# A minibinder at an arginine-bearing surface of a bacterial acetyltransferase

An arginine projects from a strand of bacterial 2,3,4,5-tetrahydropyridine-2,6-dicarboxylate N-acetyltransferase, placing a positive charge beside a lysine and a patch of leucines. This surface was the target of a 74-residue minibinder.

Target sequence: MIYTLDGTTPKIADGVFLAPNSSVIGNVEIAENASVWFGVVIRGDNDLMRIGEGSNIQDNCVLHSDPGFSLTIGRNCTIGHSAIVHGCTIGDGTLIGMGATVLNGAVIGQNCLIGAGALVTEKTVIPDNSLVVGSPARVKRELGKEQIEGLNQSAIHYQENSNWFSEELSSKFLDR

Starting binder sequence: SPEIEAIRQLIKIGFNLEDIMAIFEGQPGEEIAKELKEYLKKNGLYDPKDDSPEAKKLLEKLAMEFLDEYEKKH

The predicted pose of the binder on its target:
Amino acid sequence: MIYTLDGTTPKIADGVFLAPNSSVIGNVEIAENASVWFGVVIRGDNDLMRIGEGSNIQDNCVLHSDPGFSLTIGRNCTIGHSAIVHGCTIGDGTLIGMGATVLNGAVIGQNCLIGAGALVTEKTVIPDNSLVVGSPARVKRELGKEQIEGLNQSAIHYQENSNWFSEELSSKFLDR
Amino acid sequence: SPEIEAIRQLIKIGFNLEDIMAIFEGQPGEEIAKELKEYLKKNGLYDPKDDSPEAKKLLEKLAMEFLDEYEKKH
């Protein structure tokens, strides 16, 4: 569902898959070929929230921000199932592991992997090409070129899945 | 399961077992990652220093076979 709040309607580009039970509210911009999966809440009741081209927001993620803490997700990012992404900046090609939490003012570089269940605390700065694990999150090592390409391929696979779902998803009791 | 699918994805991306173990430490899926590591050690394939393309391809094949069998049991 797409919701207007105080006269502000989300700006959603062509080729975006929005799952039927997702909620996208207010001050949100979603670029081309991005996808928002089942049960996701993107609540744009504060500063601007931008989701970059080709990025996928997997099932049951919560995206939100506070005043002064806009949310920016770059191109070809993967936001894993049940992640909480709150008022932060995520560089292009980064994968946020399932169940991870990223808090206000965090700046995560390009082509990072944030491990499953990791907690990236407020205003933490993560360099490009980092493998990050733990709660609180710490950089474990630098990623290699093959791993970075693998992150990109993961995002592309989700773009393919979003096309599949855009074409073939149906509901019997809603369509009848 | 979500844990098995996450482990498959990390293997396809090209993460080694040490990284997968660290990612799942204290998380759902940790036991699966431990059993996978032991399975590969038993077959003489766990060598964190061997990053040749041939070793990576064989590791991926055997890891996927292990995860397929694990999923059938659970």
């Amino acid at each position: 569902m797409i919701y207007t709040l105080d006269g502000t309607t989300p700006k959603i580009a062509d080729g975006v898959f929005l799952a039927p039970n997702s909620s996208v509210i207010g001050n949100v911009e979603i670029a081309e070929n991005a996808s928002v999966w089942f049960g996701v809440v993107i609540r744009g009741d504060n500063d601007l929230m931008r989701i970059g081209e080709g990025s996928n927001i997997q099932d049951n993620c919560v995206l939100h921000s506070d005043p002064g803490f806009s949310l920016t997700i770059g191109r070809n990012c993967t936001i894993g199932h049940s992640a909480i992404v709150h008022g932060c900046t995520i560089g292009d090609g980064t994968l946020i592991g399932m169940g991870a939490t990223v808090l206000n003012g965090a700046v995560i570089g390009q082509n990072c992997l944030i491990g499953a269940g990791a907690l990236v605390t407020e205003k933490t700065v993560i360099p490009d090409n980092s493998l990050v694990v733990g709660s609180p999150a710490r950089v474990k090592r630098e990623l290699g070129k093959e791993q970075i390409e693998g992150l990109n391929q993961s995002a592309i696979h989700y773009q393919e899945n979003s096309n599949w779902f855009s074409e073939e998803l149906s509901s019997k009791f809603l369509d009848r | 399961s979500p844990e098995i699918e996450a482990i498959r994805q990390l293997i396809k991306i090209g993460f080694n077992l040490e990284d997968i173990m660290a990612i799942f430490e204290g998380q759902p899926g940790e036991e699966i990652a431990k059993e996978l590591k032991e399975y590969l050690k038993k077959n003489g394939l766990y060598d964190p220093k061997d990053d040749s393309p041939e070793a990576k391809k064989l590791l991926e094949k055997l890891a996927m076979e292990f995860l397929d069998e694990y999923e059938k049991k659970h």

At the start, that arginine, Arg141, paired with binder Asp19, while binder Ile13, Phe15 and Ile23 lay against the leucine patch. All structures described here, and all gains, losses and neutral effects, were computed rather than measured. Each variant was compared with its parent sequence, the best design up to that point.

## 1. D19Q

Following D19Q, the complex was predicted to be less stable. Asp19, on the binder's second helix, had rested on target Leu131 and formed a salt bridge with Arg141. The variant could not be placed reliably, but a neutral amide would be expected to forfeit that charge pairing.

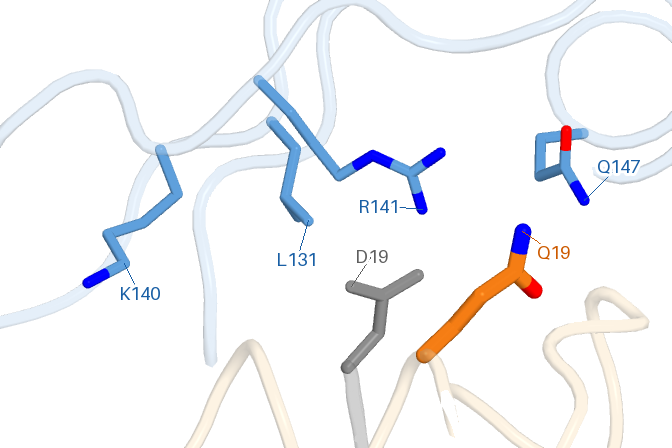
D19Q, with the old side chain in gray, the new one in orange, and target Leu131, Lys140, Arg141 and Gln147 in blue. Here and below, any dashes link polar atoms that lie close in one sampled model; the text follows the consensus of the predictions, so the two can differ.

## 2. D19Y

The D19Y variant was predicted to bind far less strongly than the parent sequence. Its position on the target was uncertain. Tyrosine removed the charge facing target Arg141, and its ring may also have been too bulky beside Leu131.

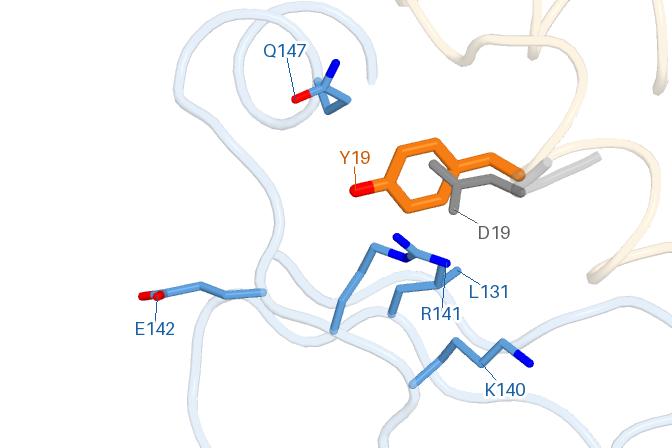
D19Y near target Leu131, Lys140, Arg141 and Glu142.

## 3. D19S

The next mutation, D19S, hurt predicted binding. No dependable arrangement of the complex emerged. Serine is small and polar, so the loss pointed to the missing carboxylate more than to crowding.

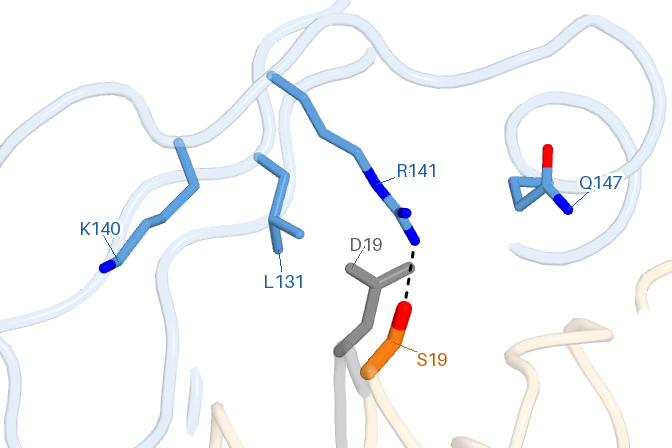
D19S near target Leu131, Lys140 and Arg141.

## 4. F15Y

With F15Y, the modelled complex was far less stable. Phe15, in a binder loop, had nestled against target Leu113, Leu143 and Gln147. The added hydroxyl may have been costly to bury among leucines, although the variant's geometry was too uncertain to confirm this.

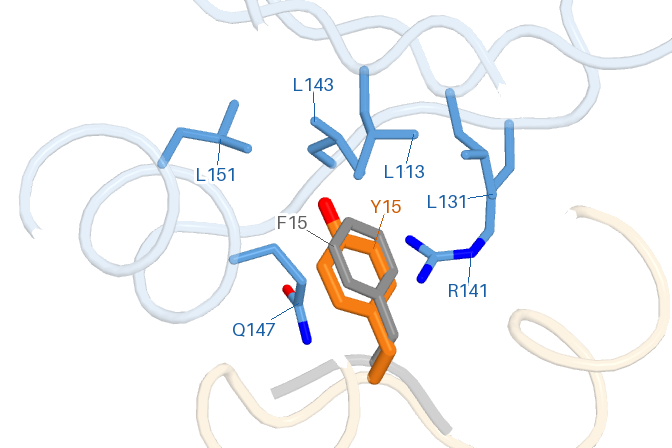
F15Y among target Leu113, Leu143, Gln147 and Leu151.

## 5. E3M and A22Y

The variant carrying E3M and A22Y was computed to bind less strongly than the parent sequence. Binder Glu3, on the first helix, had only grazed target Met98, while Ala22, on the second, sat against target Lys140. A tyrosine might have crowded that lysine, but without a reliable structure or single mutations, neither change could be blamed.

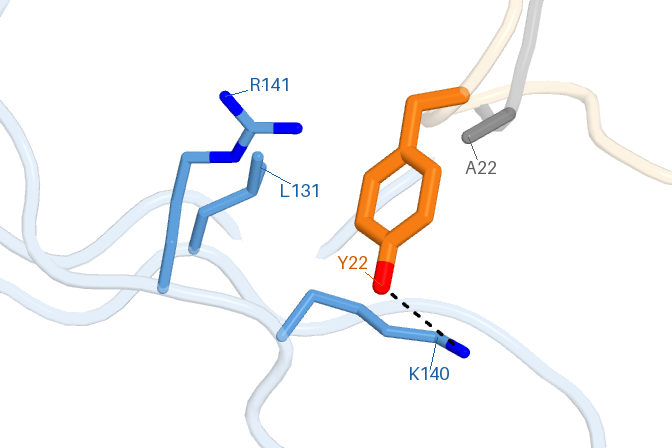
A22Y beside target Leu131, Lys140 and Arg141.

## 6. F15M and I23K

Together, F15M and I23K weakened predicted binding, and the binder's placement became uncertain. Its Ile23, on the second helix, had covered target Gly115 and Leu131, a plausibly poor setting for a charge. Methionine also replaced the rigid ring of binder Phe15 with a flexible chain, so either mutation could have contributed.

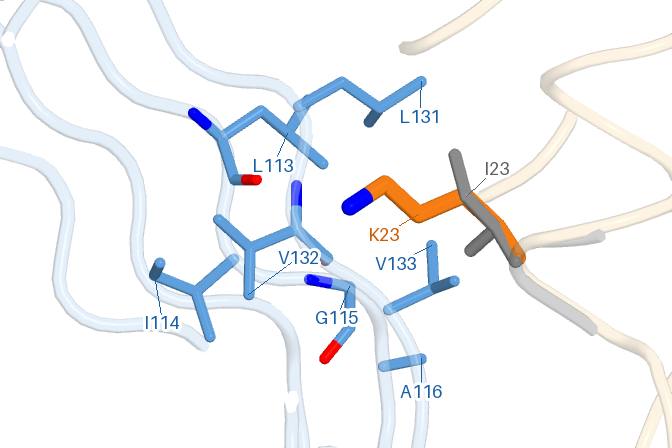
I23K, with the variant laid onto the earlier design's pose, near target Gly115, Leu131 and Val133.

## 7. D19L

After D19L, the predicted complex was much less stable and had no well-defined geometry. Leucine resembles aspartate in its branching but cannot pair with target Arg141. Any nonpolar contact with target Leu131 apparently failed to compensate.

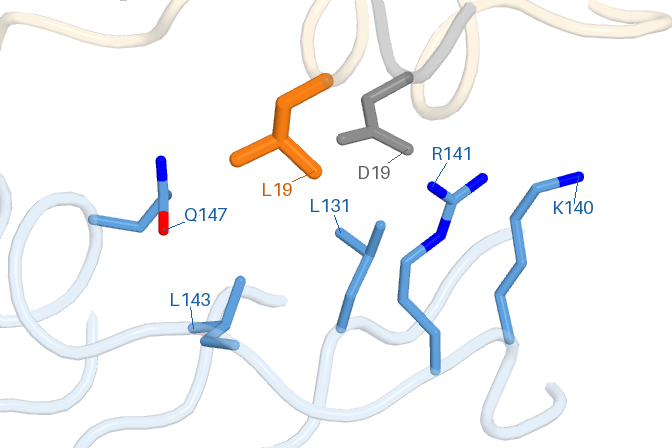
D19L near target Leu131, Arg141 and Leu143.

## 8. I13E

The I13E variant was predicted to bind about as strongly as the parent sequence. Ile13, on the binder's first helix, had touched target Gln147, Gly150 and Leu151. Glutamate kept the Gly150 contact and hydrogen-bonded to target Ser154, while binder Ala6 left target Met98. The new bond may have offset the lost packing. The mutation was not retained.

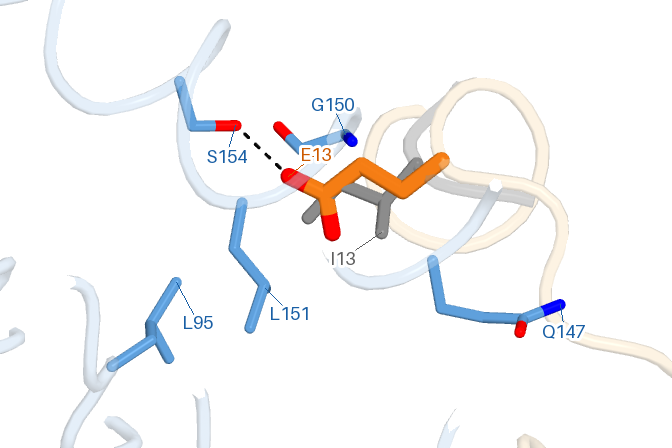
I13E beside target Gln147, Gly150, Leu151 and Ser154.

## 9. P2K

P2K left predicted binding essentially unchanged. At the start of the binder's first helix, lysine lay against target Met98, which proline had merely brushed. Binder Ile23 and Phe24 gained contacts with target Leu113 and Ala116, respectively, but binder Gly14 lost its backbone hydrogen bond to target Gln147. These changes seemingly cancelled, and the starting design remained the parent sequence.

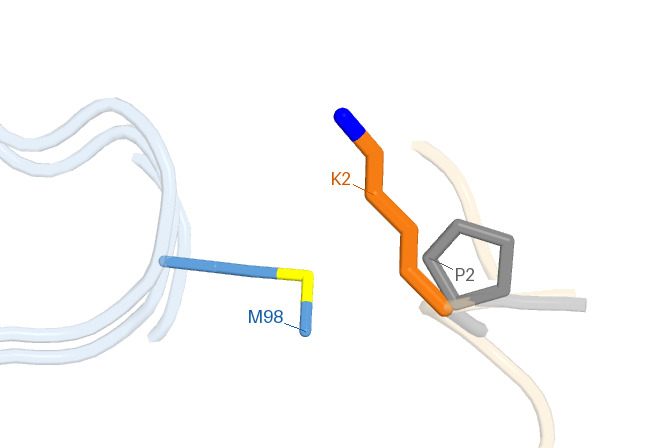
P2K beside target Met98.

## 10. F15L and E18D

Following F15L and E18D, the complex was predicted to be far more stable, and this variant became the parent sequence. Binder Leu15 kept only target Leu113 among the ring's former partners. On the second helix, Asp18 lightly touched target Lys140, whereas Glu18 had made no lasting contact.

Binder Leu10 and Ile13 also reached target Leu113, and Asp19 gained a salt bridge to target Lys140, although Ile23 parted from target Leu131. The smaller side chains may have let the helices settle more favorably, but their separate contributions were not resolved.

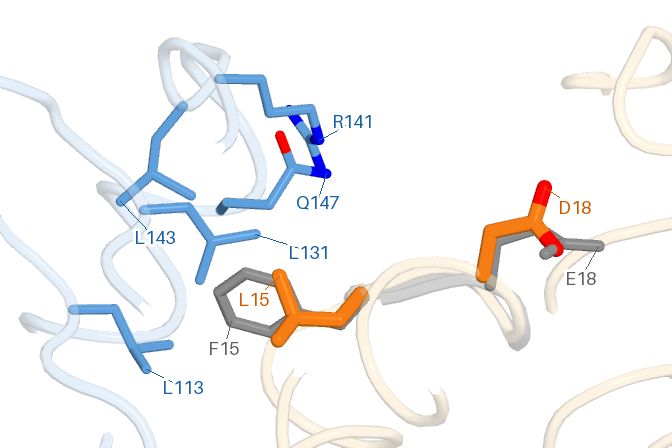
F15L and E18D with target Leu113, Leu131, Arg141, Leu143 and Gln147.

## 11. I13L and D19M

The variant combining I13L and D19M was expected to bind far less strongly than its parent, and it could not be positioned with confidence. Binder Ile13 had contacted target Leu113, Gln147 and Leu151, while Asp19 bridged target Lys140 and Arg141. Losing the acid was a likely cause, given the earlier substitutions there, though the altered branching at position 13 could also have mattered.

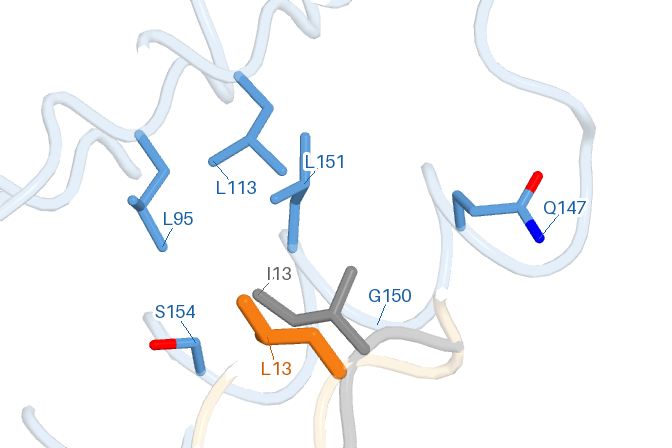
I13L near target Leu113, Gln147, Gly150 and Leu151.

## 12. Q9F

Q9F helped predicted binding and was carried forward. Gln9, on the binder's first helix, had only skimmed target Leu95 and Ser154 in the parent sequence. Phenylalanine packed against both and against Leu151, suggesting that the ring covered underused nonpolar surface.

Elsewhere, binder Leu15 met target Gln147 and binder Gln27 met target Gly117. Binder Leu10 and Ile13 withdrew from target Leu113, and Ile13 also left Gln147.

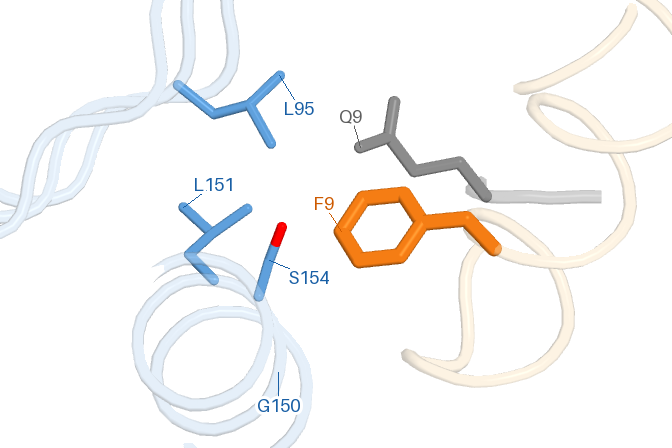
Q9F beside target Leu95, Gly150, Leu151 and Ser154.

## 13. D19M

With D19M alone, the computed complex was far less stable. Methionine still lay against target Leu131 and Arg141, but the salt bridges to Lys140 and Arg141 were gone. Binder Ile23 regained target Leu131, while Gln27 lost a hydrogen bond to the backbone of target Ala116. Packing appeared to be no substitute for charge at position 19.

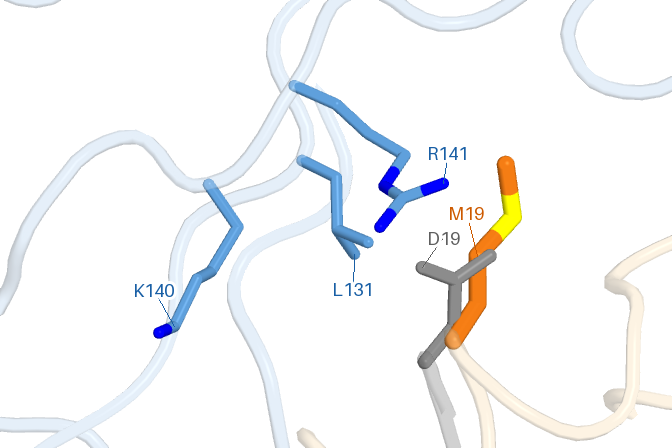
D19M beside target Leu131, Lys140 and Arg141.

## 14. Y46K

The Y46K variant was predicted to bind more strongly than the parent sequence and replaced it. Neither residue at this binder loop position made steady contact with the target. Binder Leu15 lost its contacts with target Leu113 and Gln147, as did Ile23 with target Ala116. The contacts did not explain the gain.

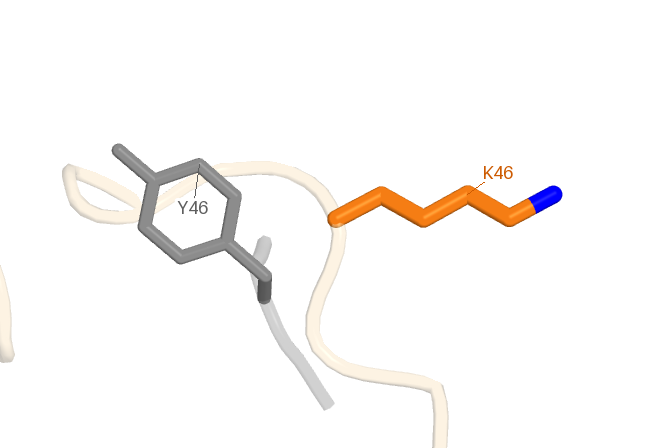
Y46K, with no target residue close enough to be drawn.

## 15. F9M and I23Q

The pair F9M and I23Q greatly impaired predicted binding. Binder Met9 kept target Leu95 but lost Ser154. Binder Gln23 exchanged packing against target Gly115 and Val133 for a hydrogen bond to the Val132 backbone.

Among other shifts, binder Ala22 left target Val133 and binder Glu5 gained a hydrogen bond to target His81. The new polar bonds perhaps failed to repay the lost packing, but neither mutation was tested alone.

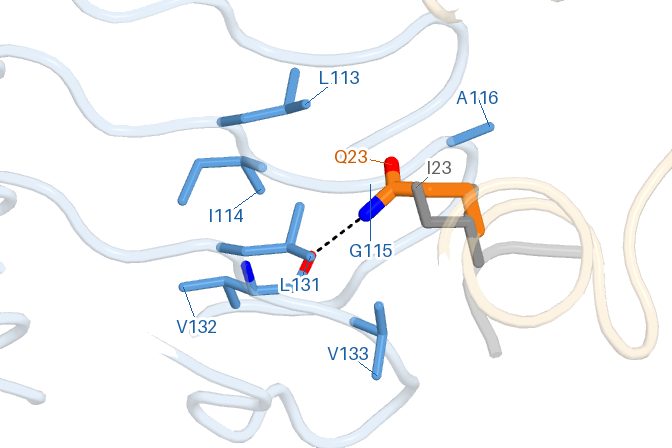
I23Q near target Gly115, Leu131, Val132 and Val133.

## 16. I13Q

Following I13Q, the modelled complex was less stable. Glutamine touched target Gly150 as isoleucine had, while binder Asp19 lost its packing against target Arg141. Polarity alone was an unlikely explanation, since glutamate had been tolerated here in an earlier parent, and the cause remained unclear.

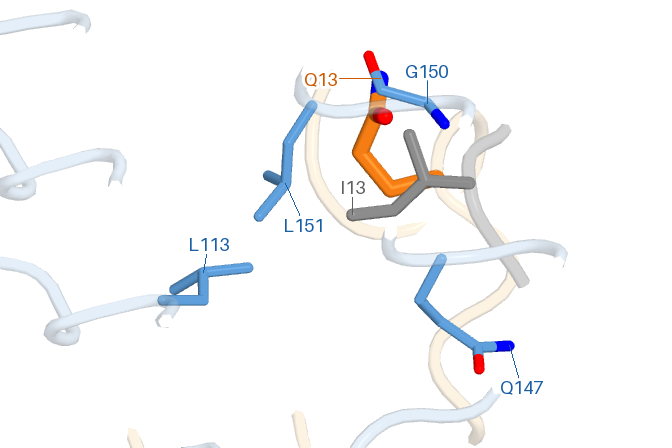
I13Q near target Leu113, Gln147, Gly150 and Leu151.

## 17. L10Y and Q27H

The variant with L10Y and Q27H was predicted to bind about as strongly as the parent sequence and was not kept. On the binder's first helix, Tyr10 firmed up a marginal contact with target Leu113 and hydrogen-bonded to the Ala116 backbone. Binder Leu15 and Ile23 regained target Leu113 and Ala116, respectively.

In a binder loop, however, His27 lost glutamine's packing and hydrogen bond at the backbone of target Gly117, and only brushed Gly117, Gly134 and Ser135. Gains and losses may have balanced.

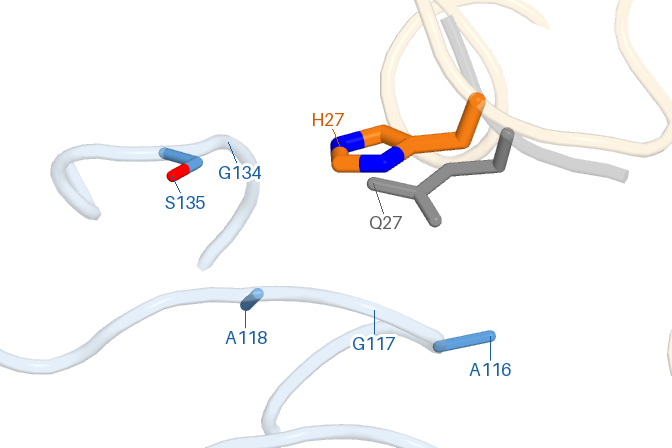
Q27H near target Ala116, Gly117, Gly134 and Ser135.

## The resulting design and the target's preferences

The best design was variant 14, which carried Q9F, F15L, E18D and Y46K. It was predicted to bind far better than the starting design, with a confidently modelled interface.

Final binder sequence: SPEIEAIRFLIKIGLNLDDIMAIFEGQPGEEIAKELKEYLKKNGLKDPKDDSPEAKKLLEKLAMEFLDEYEKKH

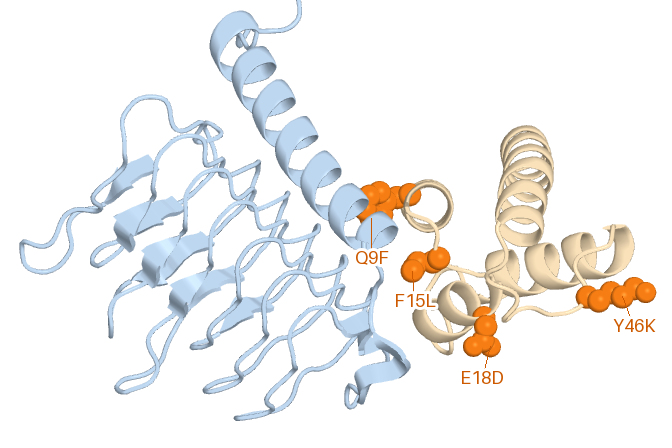
The whole final complex, with the target in pale blue, the binder in pale orange, and side chains that differ from the start as orange spheres.

Above all, the predictions favored aspartate at binder position 19, facing target Lys140 and Arg141. They also favored phenylalanine at 9 against target Leu95 and Ser154, and leucine at 15 together with aspartate at 18, which ultimately paired with target Lys140. Lysine at 46 was preferred for no evident interfacial reason.

Binder Ala22 and Ile23 supplied compact nonpolar surfaces against target Val133, while Pro2 and Ile13 rested on target Met98 and Gly150. Binder Gly14 and Gln27 hydrogen-bonded to target Gln147 and Gly117, and binder Lys56 formed a salt bridge with target Glu146.

The predictions disfavored every uncharged replacement tried at binder position 19, as well as tyrosine at 15 and glutamine at 13. A large ring at 22 and a polar or charged side chain at 23 also seemed best avoided, although that evidence came only from paired mutations.